The target is aspartate 1-decarboxylase.

Target sequence: MMRTLFKSKIHRATVTQADLHYVGSVTVDAALMEAADLLPGELVHIVDIDNGARLETYVIEGERGSGVIGINGAAAHLVHPGDLVILISYAQVDDAEARAFVPRVVHVDADNRIVALGSDASAPVPGSRTERSPQAVVAGG

Starting nanobody, numbered sequentially like the target: EVQLVESGGGLVQAGESLRLSCAASGSNLSDAPVGWYRQPPGKQREGVAAILRSSKKFYAESVKGRFAISKANAKNTVYLQMNSLRPEDTAVYYCKVQEYGVLYWGQGTQVTVSS

In silico complex, binder last:
């Protein structure tokens, strides 16, 4: 039996460009793709935190280290530069492997640089003064 | 706590200009992505302009060449200069700030453009 499991997410990244003139896709910094185990052409789900829009598209490799999250095509009417988004990928995993499967969680800063890698989908945004954990409060802010 | 206060809205005639201001407290805008959004009557909130942390600016296609976003870091304030206003620019305008993956919105300021 195969299960569809959460494979990875890039949590609350900032959209850096939107262009109606490109074929529908999302351009993602290659370093983020690598951390999130995303291949060029891979299906990704996008959730826009600013307005609640949800869509799916495929990933195009962007310049490594640029922080690019580029929304291409008609989705640019809904997802704007400056919006926070979550990029989510899923995997088909057999039942035995699924019971030990560990997802990848990529946390980024406002420049879309990686600030934490983990496996806990419920982890708060690192450094948030509003989304606190006991450890974040101890960190002074 | 982060608070955002918009001002500068009002009733104007088509072709006139307005300057919106958004004063922030509890957050330092110099390092934060900031933006202006608007909600036209009976429609969903839409993006108008943004300044990313890289300082790159973005404008919605409908306002390019007419609107200009800026920020004054010494005053912790974001501005939206709105020129050549049209009746379709009528909306409640909101400023937005990101802080560590969390969005903060102002309460909004009404802009009404009569023909």
């Amino acid at each position: 039996m195969m299960r569809t499991l959460f494979k990875s997410k890039i949590h609350r990244a900032t959209v850096t460009q939107a262009d109606l003139h490109y074929v529908g896709s999302v351009t993602v910094d290659a370093a983020l793709m690598e951390a999130a185990d995303l291949l060029p052409g891979e299906l990704v789900h996008i959730v826009d935190i600013d307005n609640g829009a949800r869509l799916e598209t495929y990933v195009i490799e962007g310049e490594r280290g640029s922080g690019v999250i580029g929304i291409n095509g008609a989705a640019a009417h809904l997802v704007h530069p400056g919006d926070l988004v979550i990029l989510i990928s899923y995997a088909q995993v057999d039942d035995a492997e699924a019971r030990a499967f560990v997802p990848r969680v990529v946390h980024v800063d406002a420049d879309n640089r990686i600030v934490a890698l983990g496996s806990d989908a419920s982890a708060p945004v690192p450094g948030s003064r509003t989304e606190r954990s006991p450890q974040a409060v101890v960190a002074g802010g | 706590e982060v608070q955002l206060v918009e001002s500068g809205g009002g009733l104007v005639q088509a072709g006139e200009s307005l300057r919106l201001s958004c004063a922030a407290s509890g957050s330092n805008l110099s390092d934060a992505p900031v933006g202006w959004y608007r909600q036209p009557p009976g429609k969903q909130r839409e993006g108008v302009a943004a300044i990313l942390r890289s300082s790159k600016k973005f404008y919605a296609e409908s306002v390019k060449g007419r609107f200009a976003i800026s920020k004054a870091n010494a005053k912790n304030t974001v501005y939206l200069q709105m020129n050549s206003l049209r009746p379709e620019d009528t909306a409640v305008y909101y400023c937005k700030v990101q802080e560590y993956g969390v969005l903060y919105w102002g309460q909004g300021t009404q802009v009404t453009v009569s023909s």

All structures here are computer models, and every effect on binding is predicted from them rather than measured.

## Round 1: F58→W and G101→T

Problem: The binder's F58, in CDR2, rests against target P81, and the backbone of its G101, in CDR3, hydrogen-bonds to target R12. Would you keep F58→W with G101→T, or drop the pair?

Solution: Drop it; predicted binding suffers. The model finds no reliable pose, and either change could be responsible. The starting design remains the incumbent.

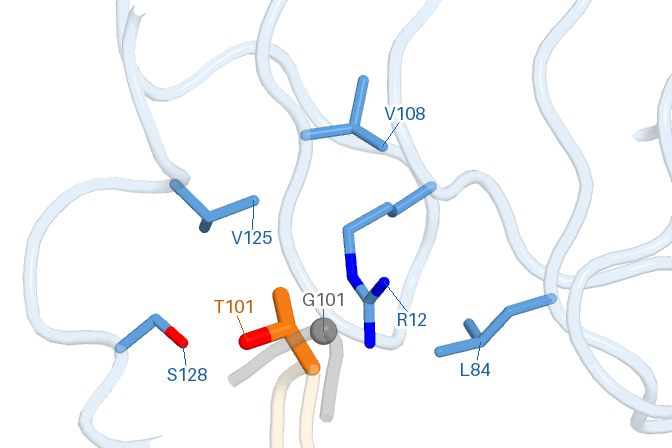
G101→T near target R12, L84 and V125, with the old side chain gray, the new one orange and target residues blue. The close-ups each come from a single predicted structure, whose polar contacts are dashed; the text follows the consensus of the predictions, so the two can differ.

## Round 2: Q98→I

Problem: Q98, in the binder's CDR3, hydrogen-bonds to target T14 and lies against target L84. True or false: Q98→I would outperform the incumbent.

Solution: False, it is predicted to underperform, and is dropped. No dependable pose emerges. Isoleucine cannot make the hydrogen bond, which may matter in this background.

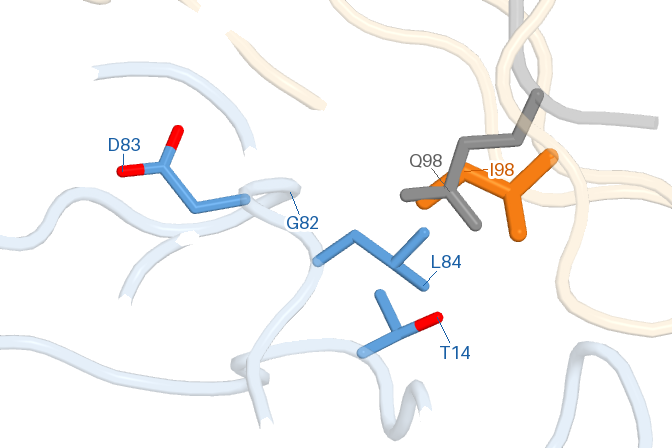
Q98→I beside target T14 and L84.

## Round 3: G101→T

Problem: G101→T comes alone, at the binder glycine whose backbone bonds to target R12. Tag its predicted binding: better, worse or tie.

Solution: Worse, with no trustworthy pose, so glycine stays. Branched threonine may crowd the site or resist a backbone shape that glycine adopts easily. This change could account for round 1.

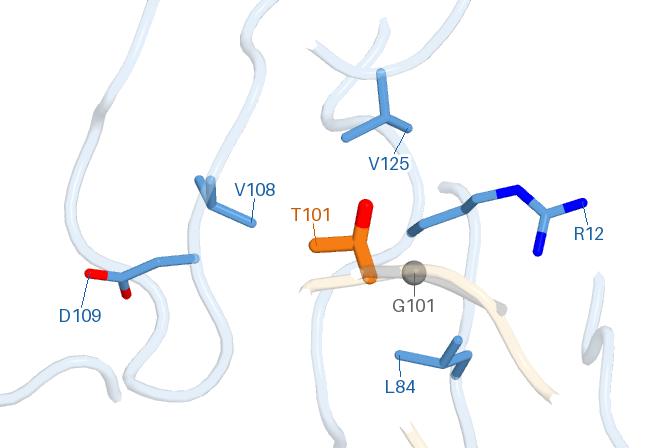
G101→T near target R12, L84 and V108.

## Round 4: F58→D

Problem: The binder's F58 lays its ring on target P81. Could F58→D cost some grip?

Solution: Yes, the predicted grip loosens, and the change is dropped. The binder finds no convincing placement. Aromatic rings pair well with proline, and a small, charged aspartate probably cannot supply that surface.

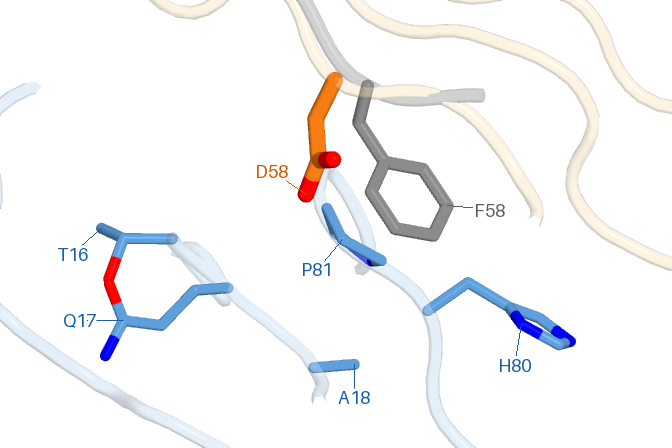
F58→D near target H80 and P81.

## Round 5: F58→W and Q98→I

Problem: Binder F58 touches target P81, while binder Q98 touches target T14 and L84. Would you keep F58→W with Q98→I, or drop the pair?

Solution: Keep it; predicted binding improves, making this the incumbent. W58 spans target H80 and P81, and I98 retains L84. The binder's K96 gains a salt bridge to target D83, and its framework Y37 shifts a hydrogen bond from target D50 to N51.

The larger ring may seat the binder in a way that suits isoleucine. Q98→I loses alone and F58→W has no solo test, so credit belongs to the pair.

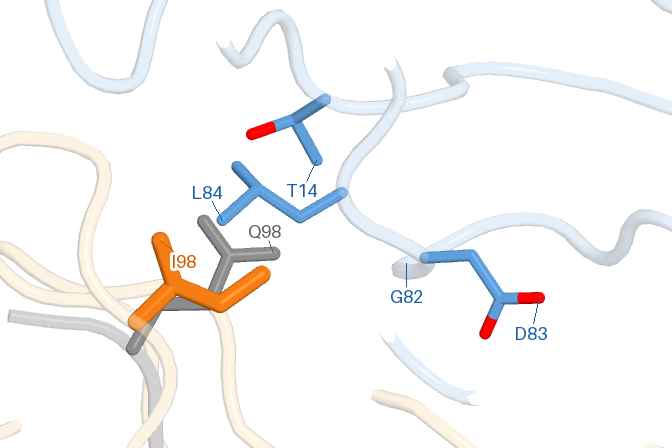
Q98→I beside target T14, G82 and L84.

## Round 6: I98→M

Problem: The binder's I98 sits against target L84. True or false: I98→M would outperform the incumbent.

Solution: False, it is predicted to do far worse, and isoleucine stays. No reliable pose survives. Both residues are hydrophobic, so shape is the likely issue: methionine is longer, unbranched and more flexible.

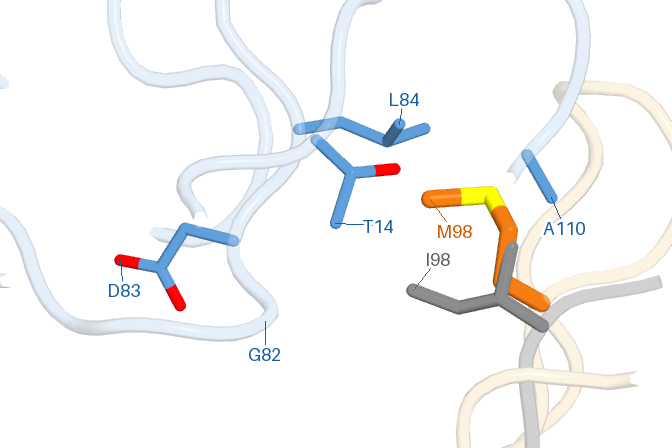
I98→M near target T14 and L84.

## Round 7: Y104→I

Problem: Y104, in the binder's CDR3, leans on target T130. Tag the predicted binding of Y104→I: better, worse or tie.

Solution: Far worse, so tyrosine stays. The model cannot place the variant with confidence. The broad ring may cover this target loop, or brace CDR3, in a way isoleucine cannot.

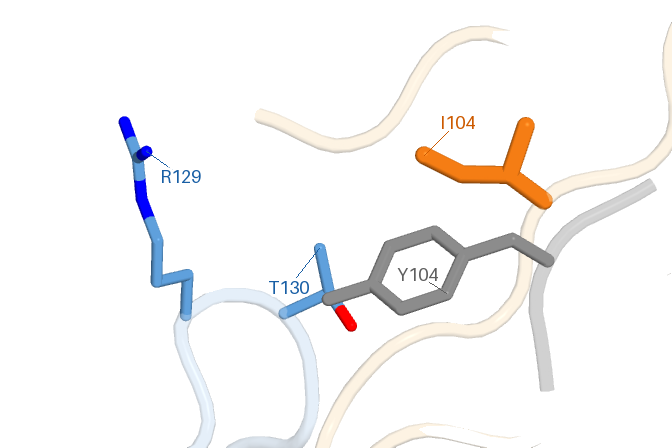
Y104→I near target R129 and T130, with the variant laid onto the earlier design's pose.

## Round 8: Y100→H

Problem: The binder's Y100, in CDR3, rests on target G127. Could Y100→H cost some grip?

Solution: No, the predicted grip stays about the same, and the incumbent stands. H100 only grazes target V125, suggesting that the G127 contact contributes little.

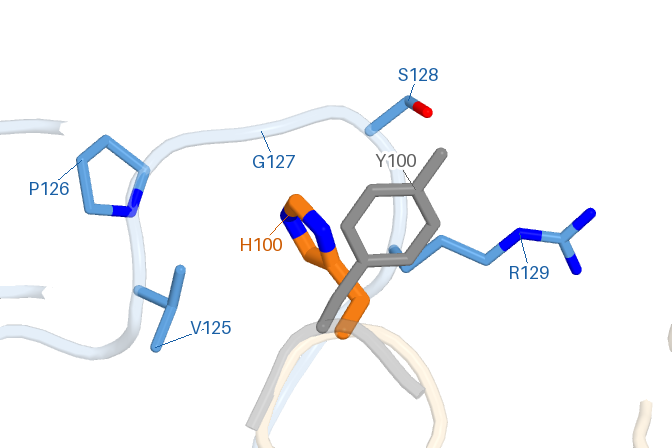
Y100→H near target V125 and G127.

## Round 9: R53→T

Problem: R53, in the binder's CDR2, lies against target A110 and D111 and forms a salt bridge with the latter. Would you keep R53→T or drop it?

Solution: Keep it; predicted binding improves, giving a new incumbent. T53 still touches A110 and now hydrogen-bonds to D111. An exposed salt bridge often yields little, and threonine may satisfy the aspartate with less flexibility to lose.

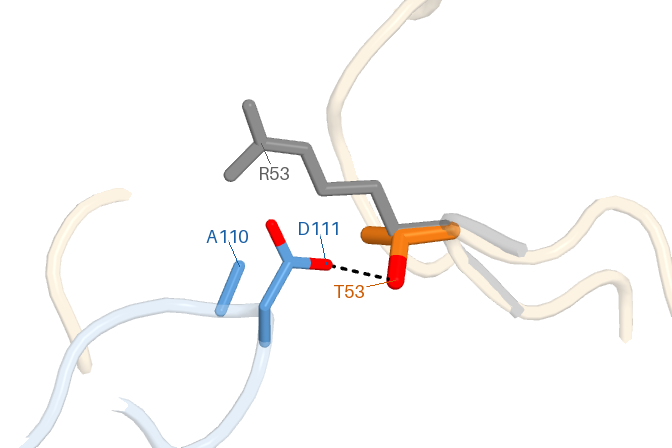
R53→T beside target A110 and D111.

## Round 10: G101→E and V102→I

Problem: Binder G101 bonds through its backbone to target R12, and neighboring V102 brushes target R12, L84, S128 and T130. True or false: G101→E with V102→I would outperform the incumbent.

Solution: False, the pair is predicted to do far worse and is dropped. No credible pose appears, although glutamate might seem a natural partner for R12. Losing glycine is a plausible cause given round 3, but V102→I may share the blame.

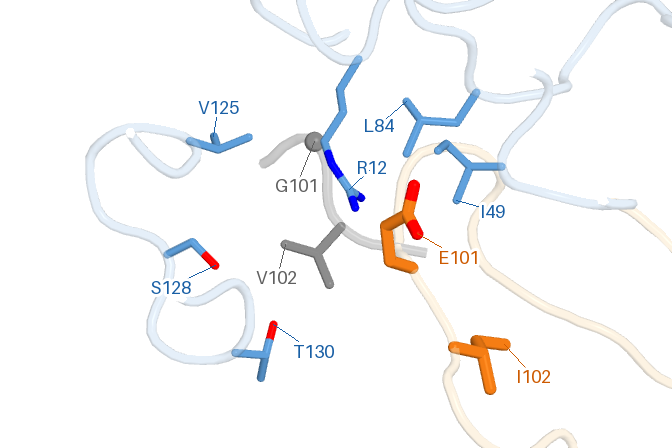
G101→E and V102→I near target R12, L84, S128 and T130, with the variant laid onto the earlier design's pose.

## Round 11: L103→I and Y104→E

Problem: In the binder's CDR3, L103 contacts target I49 and D50, and Y104 contacts target T130. Tag the predicted binding of L103→I with Y104→E: better, worse or tie.

Solution: Worse, so both are dropped. I103 adds target L84 to its contacts, but E104 scarcely reaches T130. Losing the ring may hurt, as in round 7, though the two effects cannot be separated.

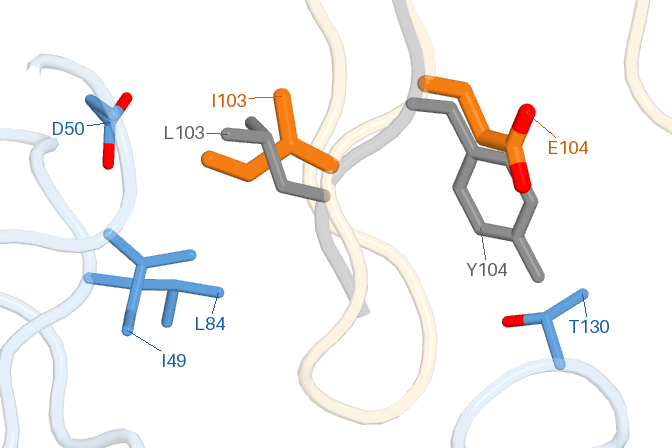
L103→I and Y104→E near target I49, D50, L84 and T130.

## Round 12: V102→D and L103→I

Problem: Binder V102 lightly touches target R12, L84, S128 and T130, while binder L103 sits on target I49 and D50. Could V102→D with L103→I cost some grip?

Solution: Yes, the predicted grip loosens, and the incumbent stands. D102 hydrogen-bonds to target S128 and T130 and to the backbone of R129 and T130, and I103 again reaches L84. However, the binder's K96 loses its salt bridge to target D83, and its Y37 trades a bond to target N51 for one to D50. Those shifts may outweigh the gains.

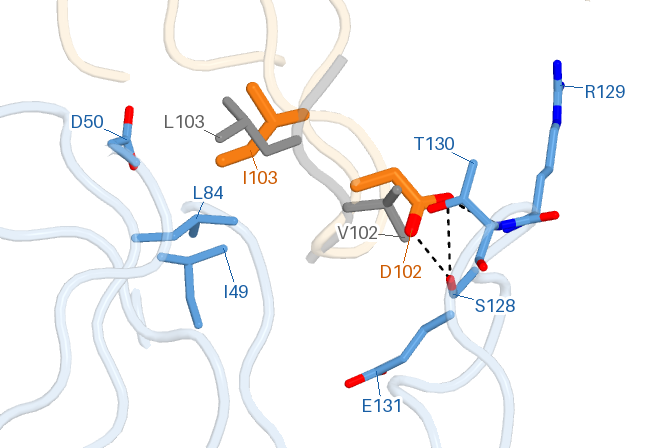
V102→D and L103→I near target I49, D50, L84, S128 and T130.

## Round 13: P33→V and V102→D

Problem: P33, in the binder's CDR1, rests on target T14 and A110, and its V102 skims target R12, L84, S128 and T130. Would you keep P33→V with V102→D, or drop the pair?

Solution: Keep it; predicted binding improves, and this becomes the incumbent. V33 settles against target G82, and D102 again bonds along the target's S128–T130 loop, whose hydroxyls and backbone amides suit a carboxylate. The backbone of binder G26 gains a hydrogen bond to target R129, and binder K56 gains one to the backbone of target T16.

Neither change is tested alone, but the contrast with round 12 suggests that aspartate's value depends on the accompanying change.

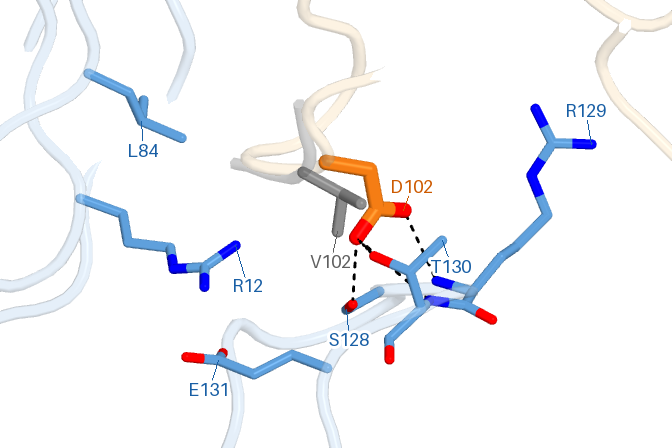
V102→D beside target S128, R129 and T130.

## Round 14: L103→Y and Y104→R

Problem: Binder L103 lies on target I49 and D50, and binder Y104 on target T130. True or false: L103→Y with Y104→R would outperform the incumbent.

Solution: False, it is predicted to fall far short and is dropped. Y103 contacts target R12, I49 and L84 but leaves D50, while R104 approaches the positively charged target R129. Binder G26 also loses its bond to R129. Repulsion and extra bulk could both contribute.

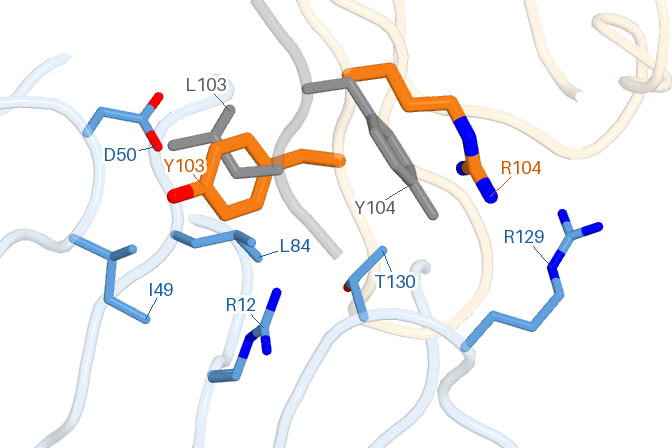
L103→Y and Y104→R near target R12, I49, L84 and R129.

## Round 15: V33→R

Problem: The binder's V33 nestles against target G82. Tag the predicted binding of V33→R: better, worse or tie.

Solution: Far worse, so valine stays. R33 hydrogen-bonds to target T14 and touches A110, but binder Y37 loses its packing against target D50 and N51 and its hydrogen bond to N51. The long side chain may nudge the binder out of position.

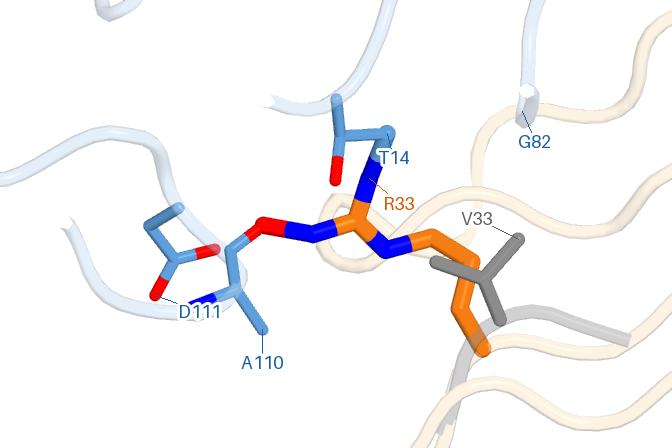
V33→R near target T14, G82 and A110.

## Round 16: E99→Q

Problem: E99, in the binder's CDR3, begins with a salt bridge to target R129 but only grazes it in the incumbent. Could E99→Q cost some grip?

Solution: No, the predicted grip is about the same, and the incumbent stands. Q99 makes no lasting target contact, so the charge seems dispensable by now.

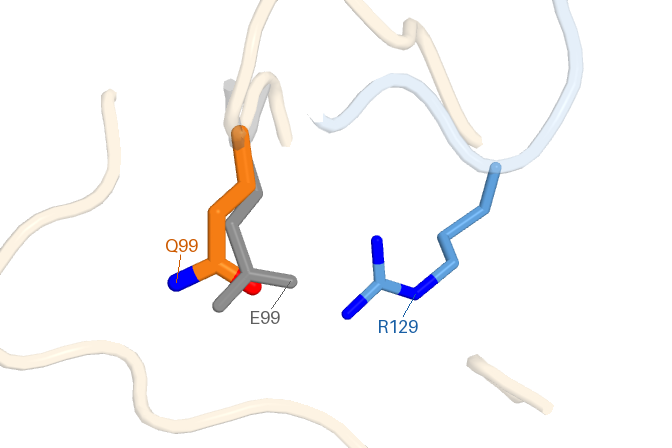
E99→Q near target R129.

## What the target wants

The best design comes from round 13 and carries P33→V, R53→T, F58→W, Q98→I and V102→D. It is predicted to bind far better than the start, with a confidently modelled interface.

Final sequence: EVQLVESGGGLVQAGESLRLSCAASGSNLSDAVVGWYRQPPGKQREGVAAILTSSKKWYAESVKGRFAISKANAKNTVYLQMNSLRPEDTAVYYCKVIEYGDLYWGQGTQVTVSS

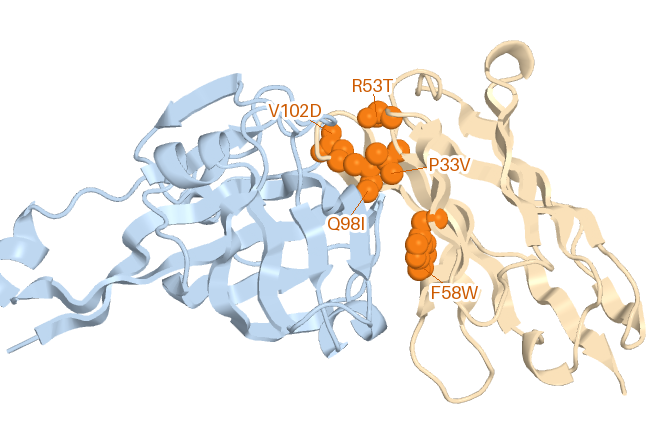
The final complex, with the target pale blue, the binder pale orange and side chains that differ from the start as orange spheres.

The predictions favor an aromatic ring at binder position 58 against target H80 and P81, with tryptophan there accompanied by isoleucine at 98 against target L84. They favor threonine at 53 for target D111, and compact valine at 33 together with aspartate at 102, which bonds to the target's S128–T130 loop.

The modelled interface also rests on binder K96 and Y37 meeting target D50, N51 and D83, though neither is varied. In CDR3, the predictions favor retaining G101 by target R12, L103 on target I49 and D50, and Y104 on target T130. Binder positions 99 and 100 tolerate the mild changes tried.

They disfavor aspartate at binder position 58, methionine at 98, arginine at 33, and every tested replacement of G101 or Y104. Judge changes in combination, since new contacts can come at the cost of others elsewhere.